Side-chain changes in a minibinder against a Chlorobiales glutaredoxin domain

A tryptophan sitting in a loop, just ahead of a Cys-Pro-Asp-Cys motif, is the landmark of this site on a glutaredoxin domain-containing protein from Chlorobiales. The binder is a helical miniprotein of 83 residues. All structures and outcomes here are computed predictions, and none has been tested by experiment.

Target sequence: MDRKIVMYSTTWCPDCHRTERILNEQKIAFEKVDIEAEPAAAEIVMKHANGKRVVPTLVWNEQGSEKVLLNPRPAQLLEALGVA

Starting binder: SEEEEENDEEPPPGPLTEEEFKEYAEIAAMVFLEAKKKGEKEAKRILRQMRRWVRKRGGEYAKLLLKILDDEELFEALGKALQ

Computed backbone of the complex, before any changes:
């Protein structure tokens, strides 16, 4: 199934870079959006994270259901994406 | 109430671990060098954000990472050594 994952991030966030490395290692396609450069993106993150700017935040749709991961640990990330 | 929101359901982040310290020191150095390409003002802004993030994690390795972030000469040397 072809997922269109959006990863909301900032350039300074170490967790964002770690998550990006994992996605690349697993050859999982994603779009990276900088929430400091895109104010509308920051609003999307805050809607999912109860008003907090949590990065990285990953969002995609799976069979009509929206899936959201708020700063997932590596194991959580892999499990949610069906890799582990 | 909002005081009882999802923050209570999510485990708080623990102190920065030694493994995280090593990885994040490398990431921070590279990110700082990239930010300097955009100018000193941007580099200072990025360091301020990274310091705030590290401070929230706490622990002995967070204190060590903060000292590295405060020493621009050491931080730049680390970034250059990683290239």
């Amino acid at each position: 199934m072809d997922r269109k994952i959006v990863m909301y991030s900032t350039t300074w966030c170490p967790d964002c870079h770690r998550t990006e490395r994992i996605l690349n290692e697993q050859k999982i396609a994603f779009e990276k959006v900088d929430i400091e450069a895109e104010p509308a993106a920051a609003e999307i993150v805050m809607k999912h994270a109860n008003g907090k700017r949590v990065v990285p935040t990953l969002v995609w749709n799976e069979q009509g259901s929206e899936k959201v991961l708020l700063n997932p640990r590596p194991a959580q990330l892999l499990e949610a994406l069906g890799v582990a | 109430s909002e005081e009882e929101e999802e923050n209570d359901e999510e485990p708080p982040p623990g102190p920065l671990t030694e493994e995280e310290f090593k990885e994040y020191a490398e990431i921070a150095a590279m990110v700082f060098l990239e930010a300097k390409k955009k100018g000193e003002k941007e580099a200072k802004r990025i360091l301020r954000q990274m310091r705030r993030w590290v401070r929230k994690r706490g622990g002995e390795y967070a204190k060590l990472l903060l000292k590295i972030l405060d020493d621009e000469e050491l931080f730049e040397a680390l970034g250059k050594a990683l290239q």

On the target, Trp12 and Cys13 lead into a helix bearing Pro14, Asp15, His17, Arg18 and Arg21, while neighbouring loops supply Glu36, Lys52, Arg53, Val55 and Asn71. The starting binder lays its second helix against the target helix and its third against Trp12. Each round alters the current lead, meaning the best design so far, and is judged against it.

1. Variant W53Y, in the binder's third helix, has much higher predicted affinity than the starting design. The tryptophan rests against the target's Trp12, Pro14 and Asp15. Tyrosine keeps those partners, adds Cys13 and forms a hydrogen bond to Asp15, so a smaller ring with a hydroxyl seems to suit this partly polar surface. The binder also shifts, bringing its Glu9 against the target's Trp12 and Val55 and giving up some contact with Arg18, so the gain may not be wholly local. W53Y is carried forward.

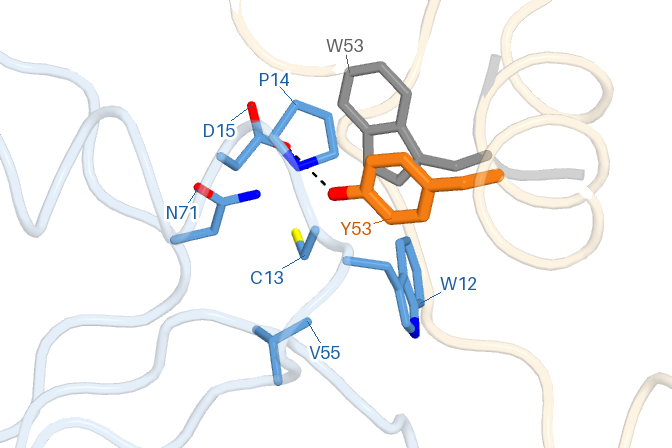
W53Y, with the old side chain in gray, the new one in orange, and target residues including Trp12, Cys13, Pro14 and Asp15 in blue. Dashes in these pictures mark polar contacts in a single prediction; a bond that most other predictions lack is treated as absent in the text.

2. With N7D present in the first helix, the binder's hold is predicted to loosen sharply. Both asparagine and aspartate only graze the target's Arg53, and the losses appear in the adjoining binder loop. There Glu9 loses its salt bridge to the target's Arg53 and its contact with Val55, and binder Glu10 loses a backbone hydrogen bond to Arg53. Another negative charge may unsettle this already acidic stretch. The current lead keeps Asn7.

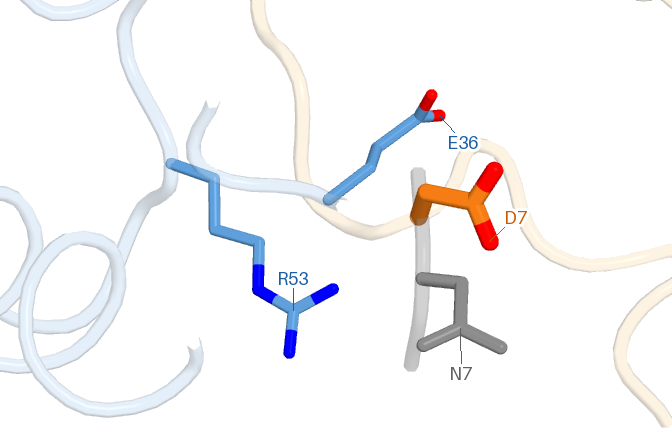
N7D beside the target's Glu36 and Arg53.

3. Binding with E9Q, in that binder loop, is predicted to worsen greatly. Glutamate lies against the target's Thr10, Trp12 and Val55 and pairs with Arg53, although it also sits near the like-charged Glu36. Glutamine touches Trp12, Arg53 and Val55 but loses Thr10 and the salt bridge. Next door, binder Glu10 lets go of the target's Lys52 and the backbone of Arg53, and I suspect this wider slippage matters more than the charge itself. The change is dropped.

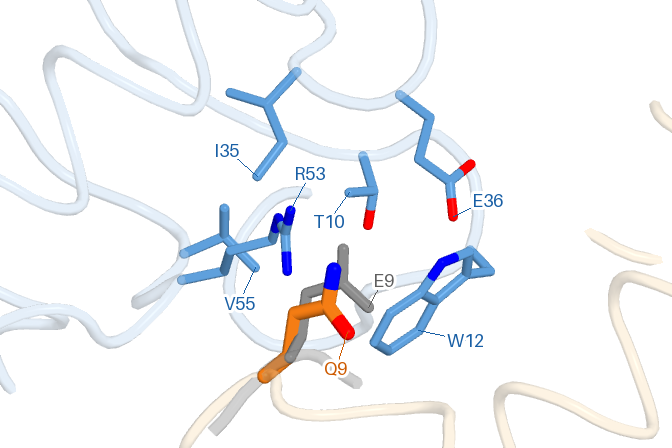
E9Q among the target's Thr10, Trp12, Glu36, Arg53 and Val55.

4. Q49K, in the third helix, leaves the modelled hold tighter than that of the current lead. Glutamine leans on the target's Trp12 and hydrogen-bonds to Glu36, whereas lysine shows only the Trp12 contact in this model. The contacts alone therefore don't explain the gain, though a positive charge near Glu36 is plausibly favorable. Q49K joins W53Y in the current lead.

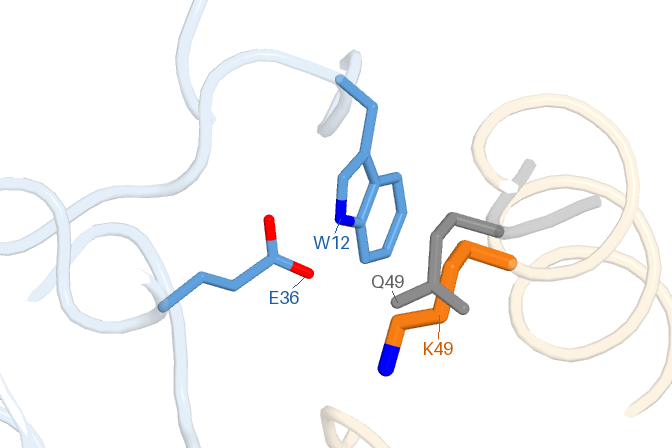
Q49K with the target's Trp12 and Glu36.

5. I'd call E9V neutral for predicted binding. Valine gives up the salt bridge to the target's Arg53 and the contact with Thr10, but it nestles against Trp12, Arg53 and Val55 and puts no negative charge near Glu36. These effects may roughly cancel. Unlike glutamine, it also leaves binder Glu10 bonded to the target backbone. The current lead keeps Glu9.

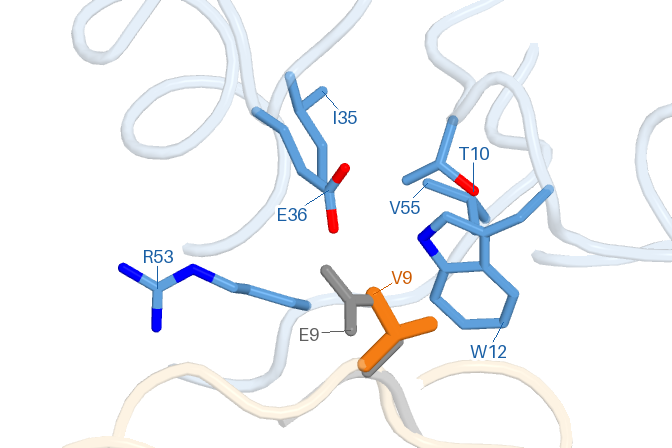
E9V with the target's Thr10, Trp12, Glu36, Arg53 and Val55.

6. If E9D and E23D were made together, binding would be expected to suffer. In the binder loop, the shorter Asp9 retains only the target's Trp12, losing Thr10, Val55 and the Arg53 salt bridge, and binder Asn7 and Glu10 lose contacts too. In the second helix, Asp23 keeps the salt bridge to the target's Arg18 and adds one to Arg21. The loop looks the likelier culprit, but this pair cannot separate the two. Neither change is kept.

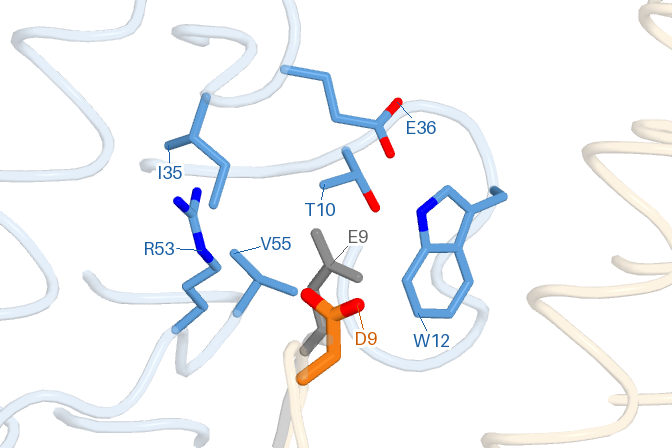
E9D shown with the target's Thr10, Trp12, Glu36, Arg53 and Val55.

7. The variant carrying D8N and Y24F has far lower predicted affinity than the current lead. Binder residue 8, in the loop, only brushes the target in either form. In the second helix, Phe24 still covers the target's Pro14 and Asp15 but lacks the hydroxyl that bonded to Asp15. Binder Asn7 also loses a backbone hydrogen bond with the target's Arg53. Covering a carboxylate while removing its partner could be costly, though either change may contribute. Both are set aside.

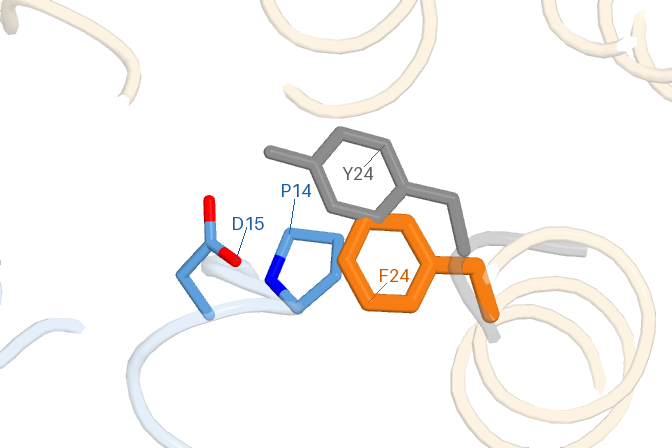
Y24F beside the target's Pro14 and Asp15.

8. Provided E9V and F75L are both present, the computed hold tightens. Val9 again trades glutamate's salt bridge for nonpolar contact with the target's Trp12, Arg53 and Val55. Binder residue 75, in the fifth helix, makes no lasting contact with the target as either phenylalanine or leucine. Since E9V alone is neutral on the same design, F75L appears to make the difference, at least alongside valine. The contacts don't show how, but packing within the binder is one possibility. Both changes enter the current lead.

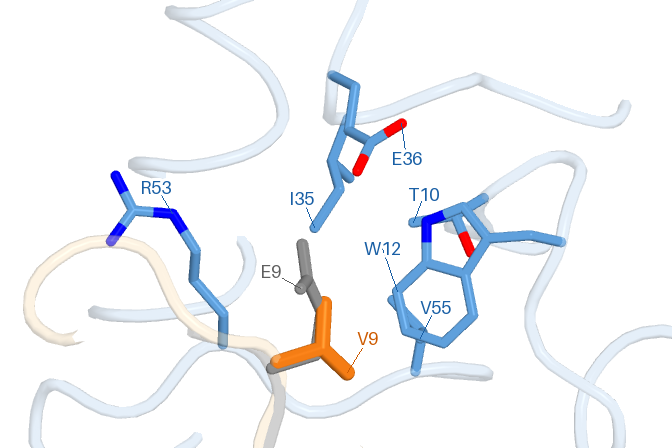
E9V amid the target's Thr10, Trp12, Ile35, Glu36, Arg53 and Val55.

9. Predicted binding with I46V holds about steady. This third-helix residue meets the target's Trp12 as either isoleucine or valine, so the extra methyl group seems to add little. The current lead retains Ile46.

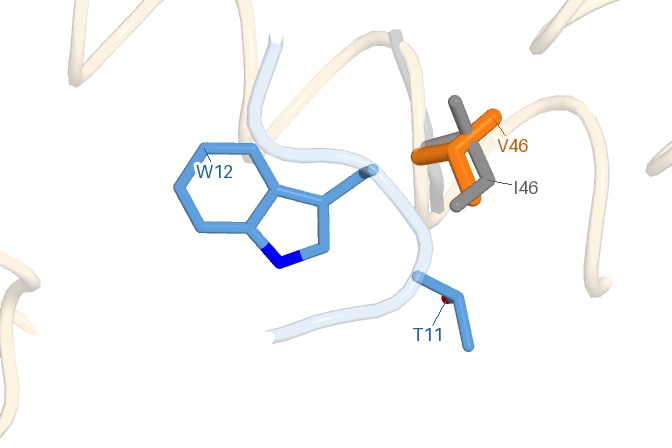
I46V next to the target's Thr11 and Trp12.

10. D8E and E10L together leave the modelled hold about as it was. Binder residue 8 still just skims the target's Arg53. Leu10, like the glutamate it replaces, lies against the target's Lys52 and makes a main-chain hydrogen bond with the main chain of Arg53. That bond needs no particular side chain, which may be why so different a residue is tolerated. Neither loop change is adopted.

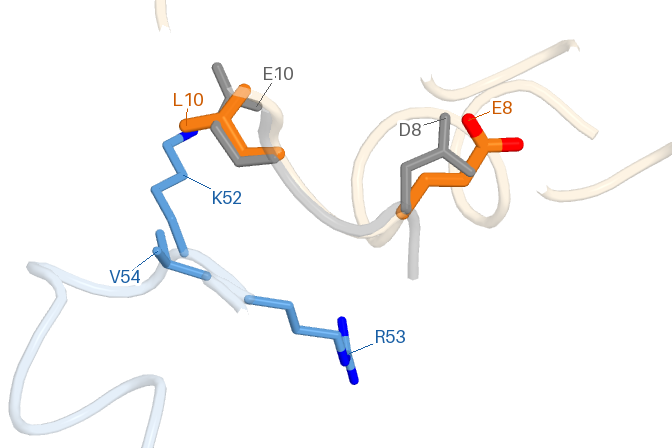
E10L and D8E with the target's Lys52, Arg53 and Val54.

11. I'd call E23D with K49G a draw for predicted binding. Binder Asp23 preserves the salt bridge to the target's Arg18. Binder Lys49, which in the current lead both touches the target's Trp12 and pairs with Glu36, becomes a glycine that hardly reaches Trp12. New contacts from binder Arg45 and Ile46 to the target's Thr11 may make up for that loss. The current lead is unchanged.

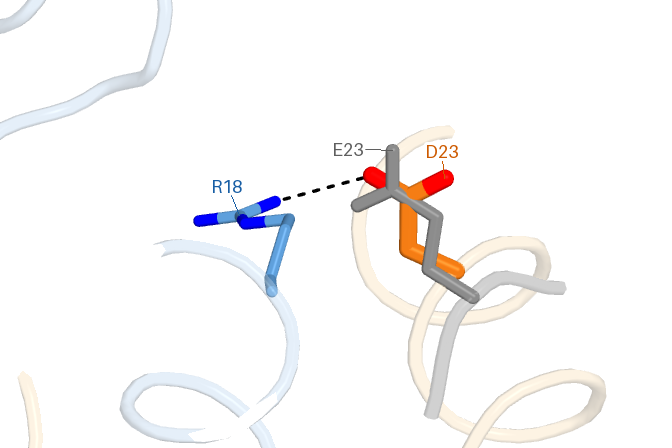
E23D beside the target's Arg18.

12. If D8Q were made, binding would be expected to stay much the same. Aspartate and glutamine both make only glancing contact with the target's Arg53, as befits a loop position at the rim of the interface. Binder Val9 loses its contact with that arginine at no evident cost. Asp8 stays.

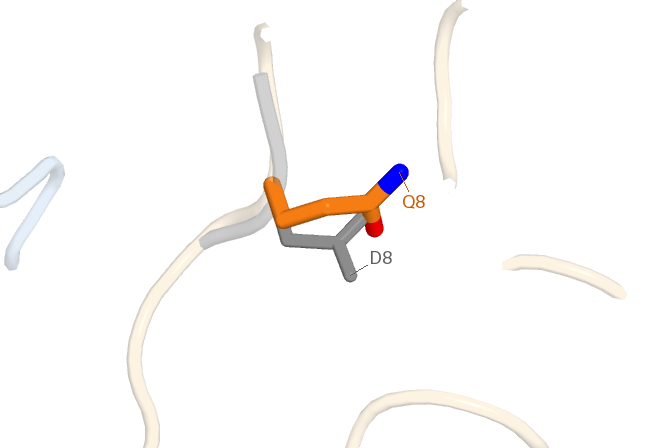
D8Q on the binder, with no target residue close enough to draw.

13. Variant G79A roughly matches the current lead in predicted affinity. Neither residue has a persistent contact with the target from this spot in the fifth helix. Alanine generally favors a helix more than glycine does, but no benefit to binding shows here, and Gly79 remains.

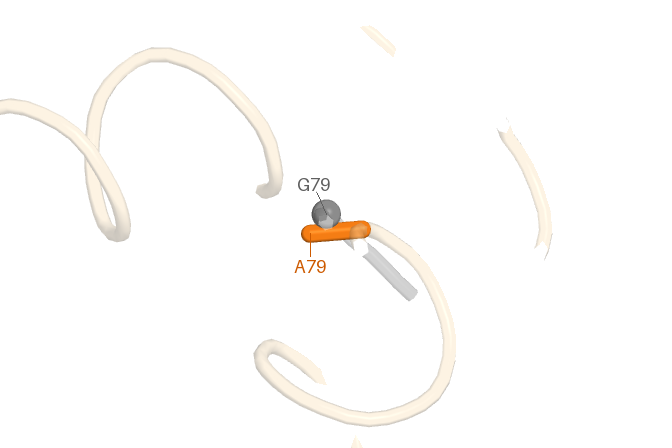
G79A on the binder, with no target residue near enough to be shown.

14. Once Y24H is present, the binder's hold is predicted to loosen. Tyrosine covers the target's Pro14 and Asp15 and hydrogen-bonds to the latter, while histidine keeps only Pro14. Histidine can donate a hydrogen bond, but is probably too short to make this one. As in round 7, loss of the bond comes with binder Glu20 sitting near the target's like-charged Asp15. Both rounds suggest that the tyrosine hydroxyl matters, and Tyr24 is kept.

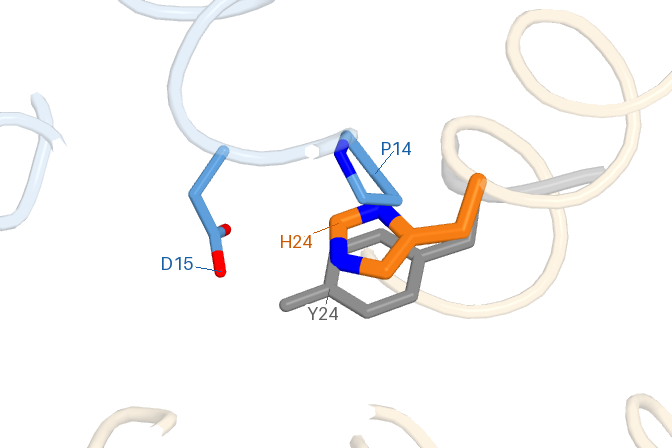
Y24H with the target's Pro14 and Asp15.

15. Binding with I46A is computed to hold. Alanine loses most of isoleucine's contact with the target's Trp12, while binder Tyr53 settles against the target's Asp15. Taken with the valine result, this suggests that bulk at position 46 is dispensable, perhaps because other binder side chains still surround the tryptophan. The change is not taken up.

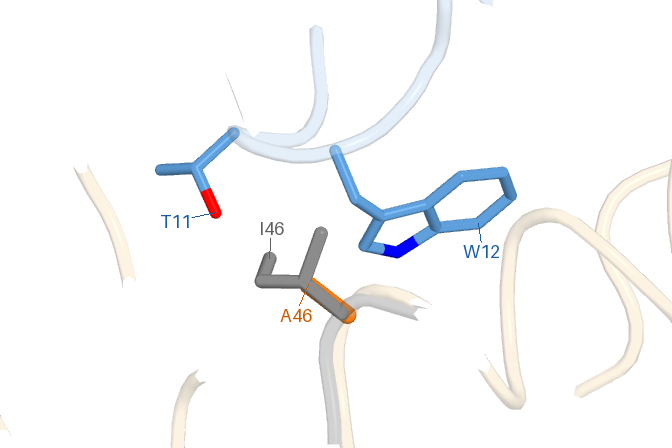
I46A shown with the target's Thr11 and Trp12.

16. E23D on its own leaves the predicted hold essentially where it was. Aspartate keeps glutamate's salt bridge to the target's Arg18, lies against that side chain and also pairs with Arg21. The extra pairing brings no clear gain, possibly because water competes for such charges. This also supports the suspicion that E9D causes the loss in round 6, although the background differs. Glu23 stays.

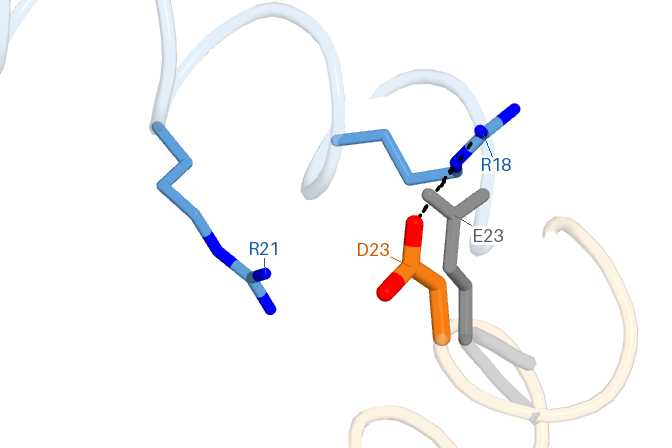
E23D with the target's Arg18 and Arg21.

17. I'd call N7F neutral for modelled binding. Asparagine touches and hydrogen-bonds to the target's Arg53, whereas phenylalanine forgoes the bond and spreads across Ile35, Glu36, Ala42 and Arg53. Binder Val9 meanwhile loses touch with the target's Val55, so gains and losses may balance. The current lead keeps Asn7.

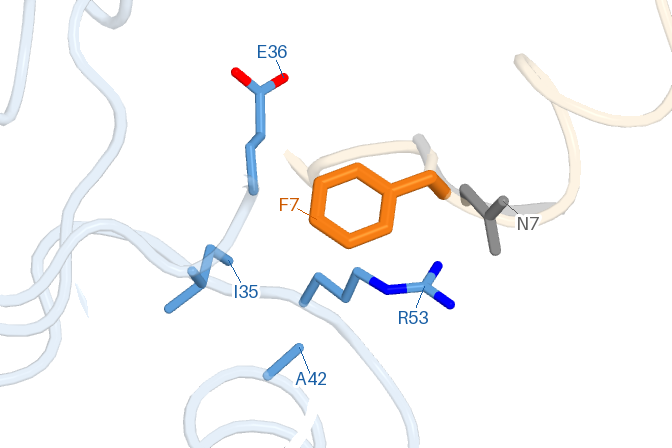
N7F among the target's Ile35, Glu36, Ala42 and Arg53.

The best design overall is the one from round 8. It carries E9V, Q49K, W53Y and F75L, has a confidently modelled interface, and is predicted to bind far better than the start.

Final binder: SEEEEENDVEPPPGPLTEEEFKEYAEIAAMVFLEAKKKGEKEAKRILRKMRRYVRKRGGEYAKLLLKILDDEELLEALGKALQ

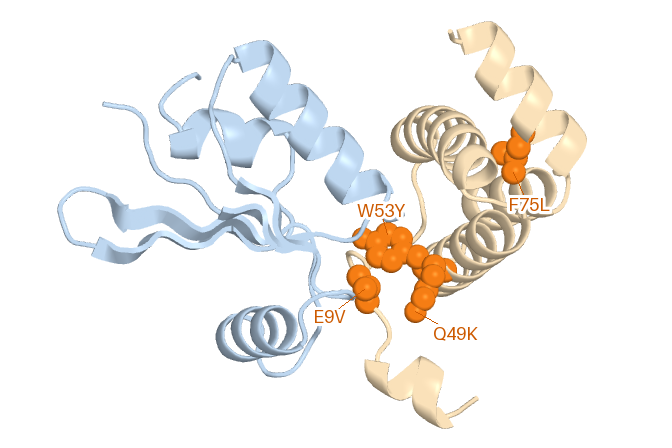
The whole final complex, with the target in pale blue, the binder in pale orange and the side chains that differ from the start as orange spheres.

Above all, the predictions favor tyrosines at binder positions 24 and 53, each laying its ring against the target's Pro14 and hydrogen-bonding to Asp15. Tryptophan at 53 and histidine at 24 do worse, as does the pair of changes that includes Phe24. The target's Trp12 is enclosed by binder Val9, Ile46, Lys49, Met50 and Tyr53. Within that group, position 46 can shrink, and lysine is favored over glutamine at 49, although glycine passes there alongside E23D.

The predictions also favor a binder loop that keeps its backbone bonded to the target's Arg53. Binder position 9 accepts valine or glutamate, while positions 8 and 10 tolerate some variation. Glutamine at 9, aspartate at 7 and probably aspartate at 9 are best avoided. Along the target helix, binder Ile27 and Val31 cover the target's His17 and binder Glu26 pairs with Arg21, though none of these is varied here, and either acid at position 23 serves for the target's Arg18. Away from the interface, leucine is favored over phenylalanine at binder position 75, at least in company with Val9.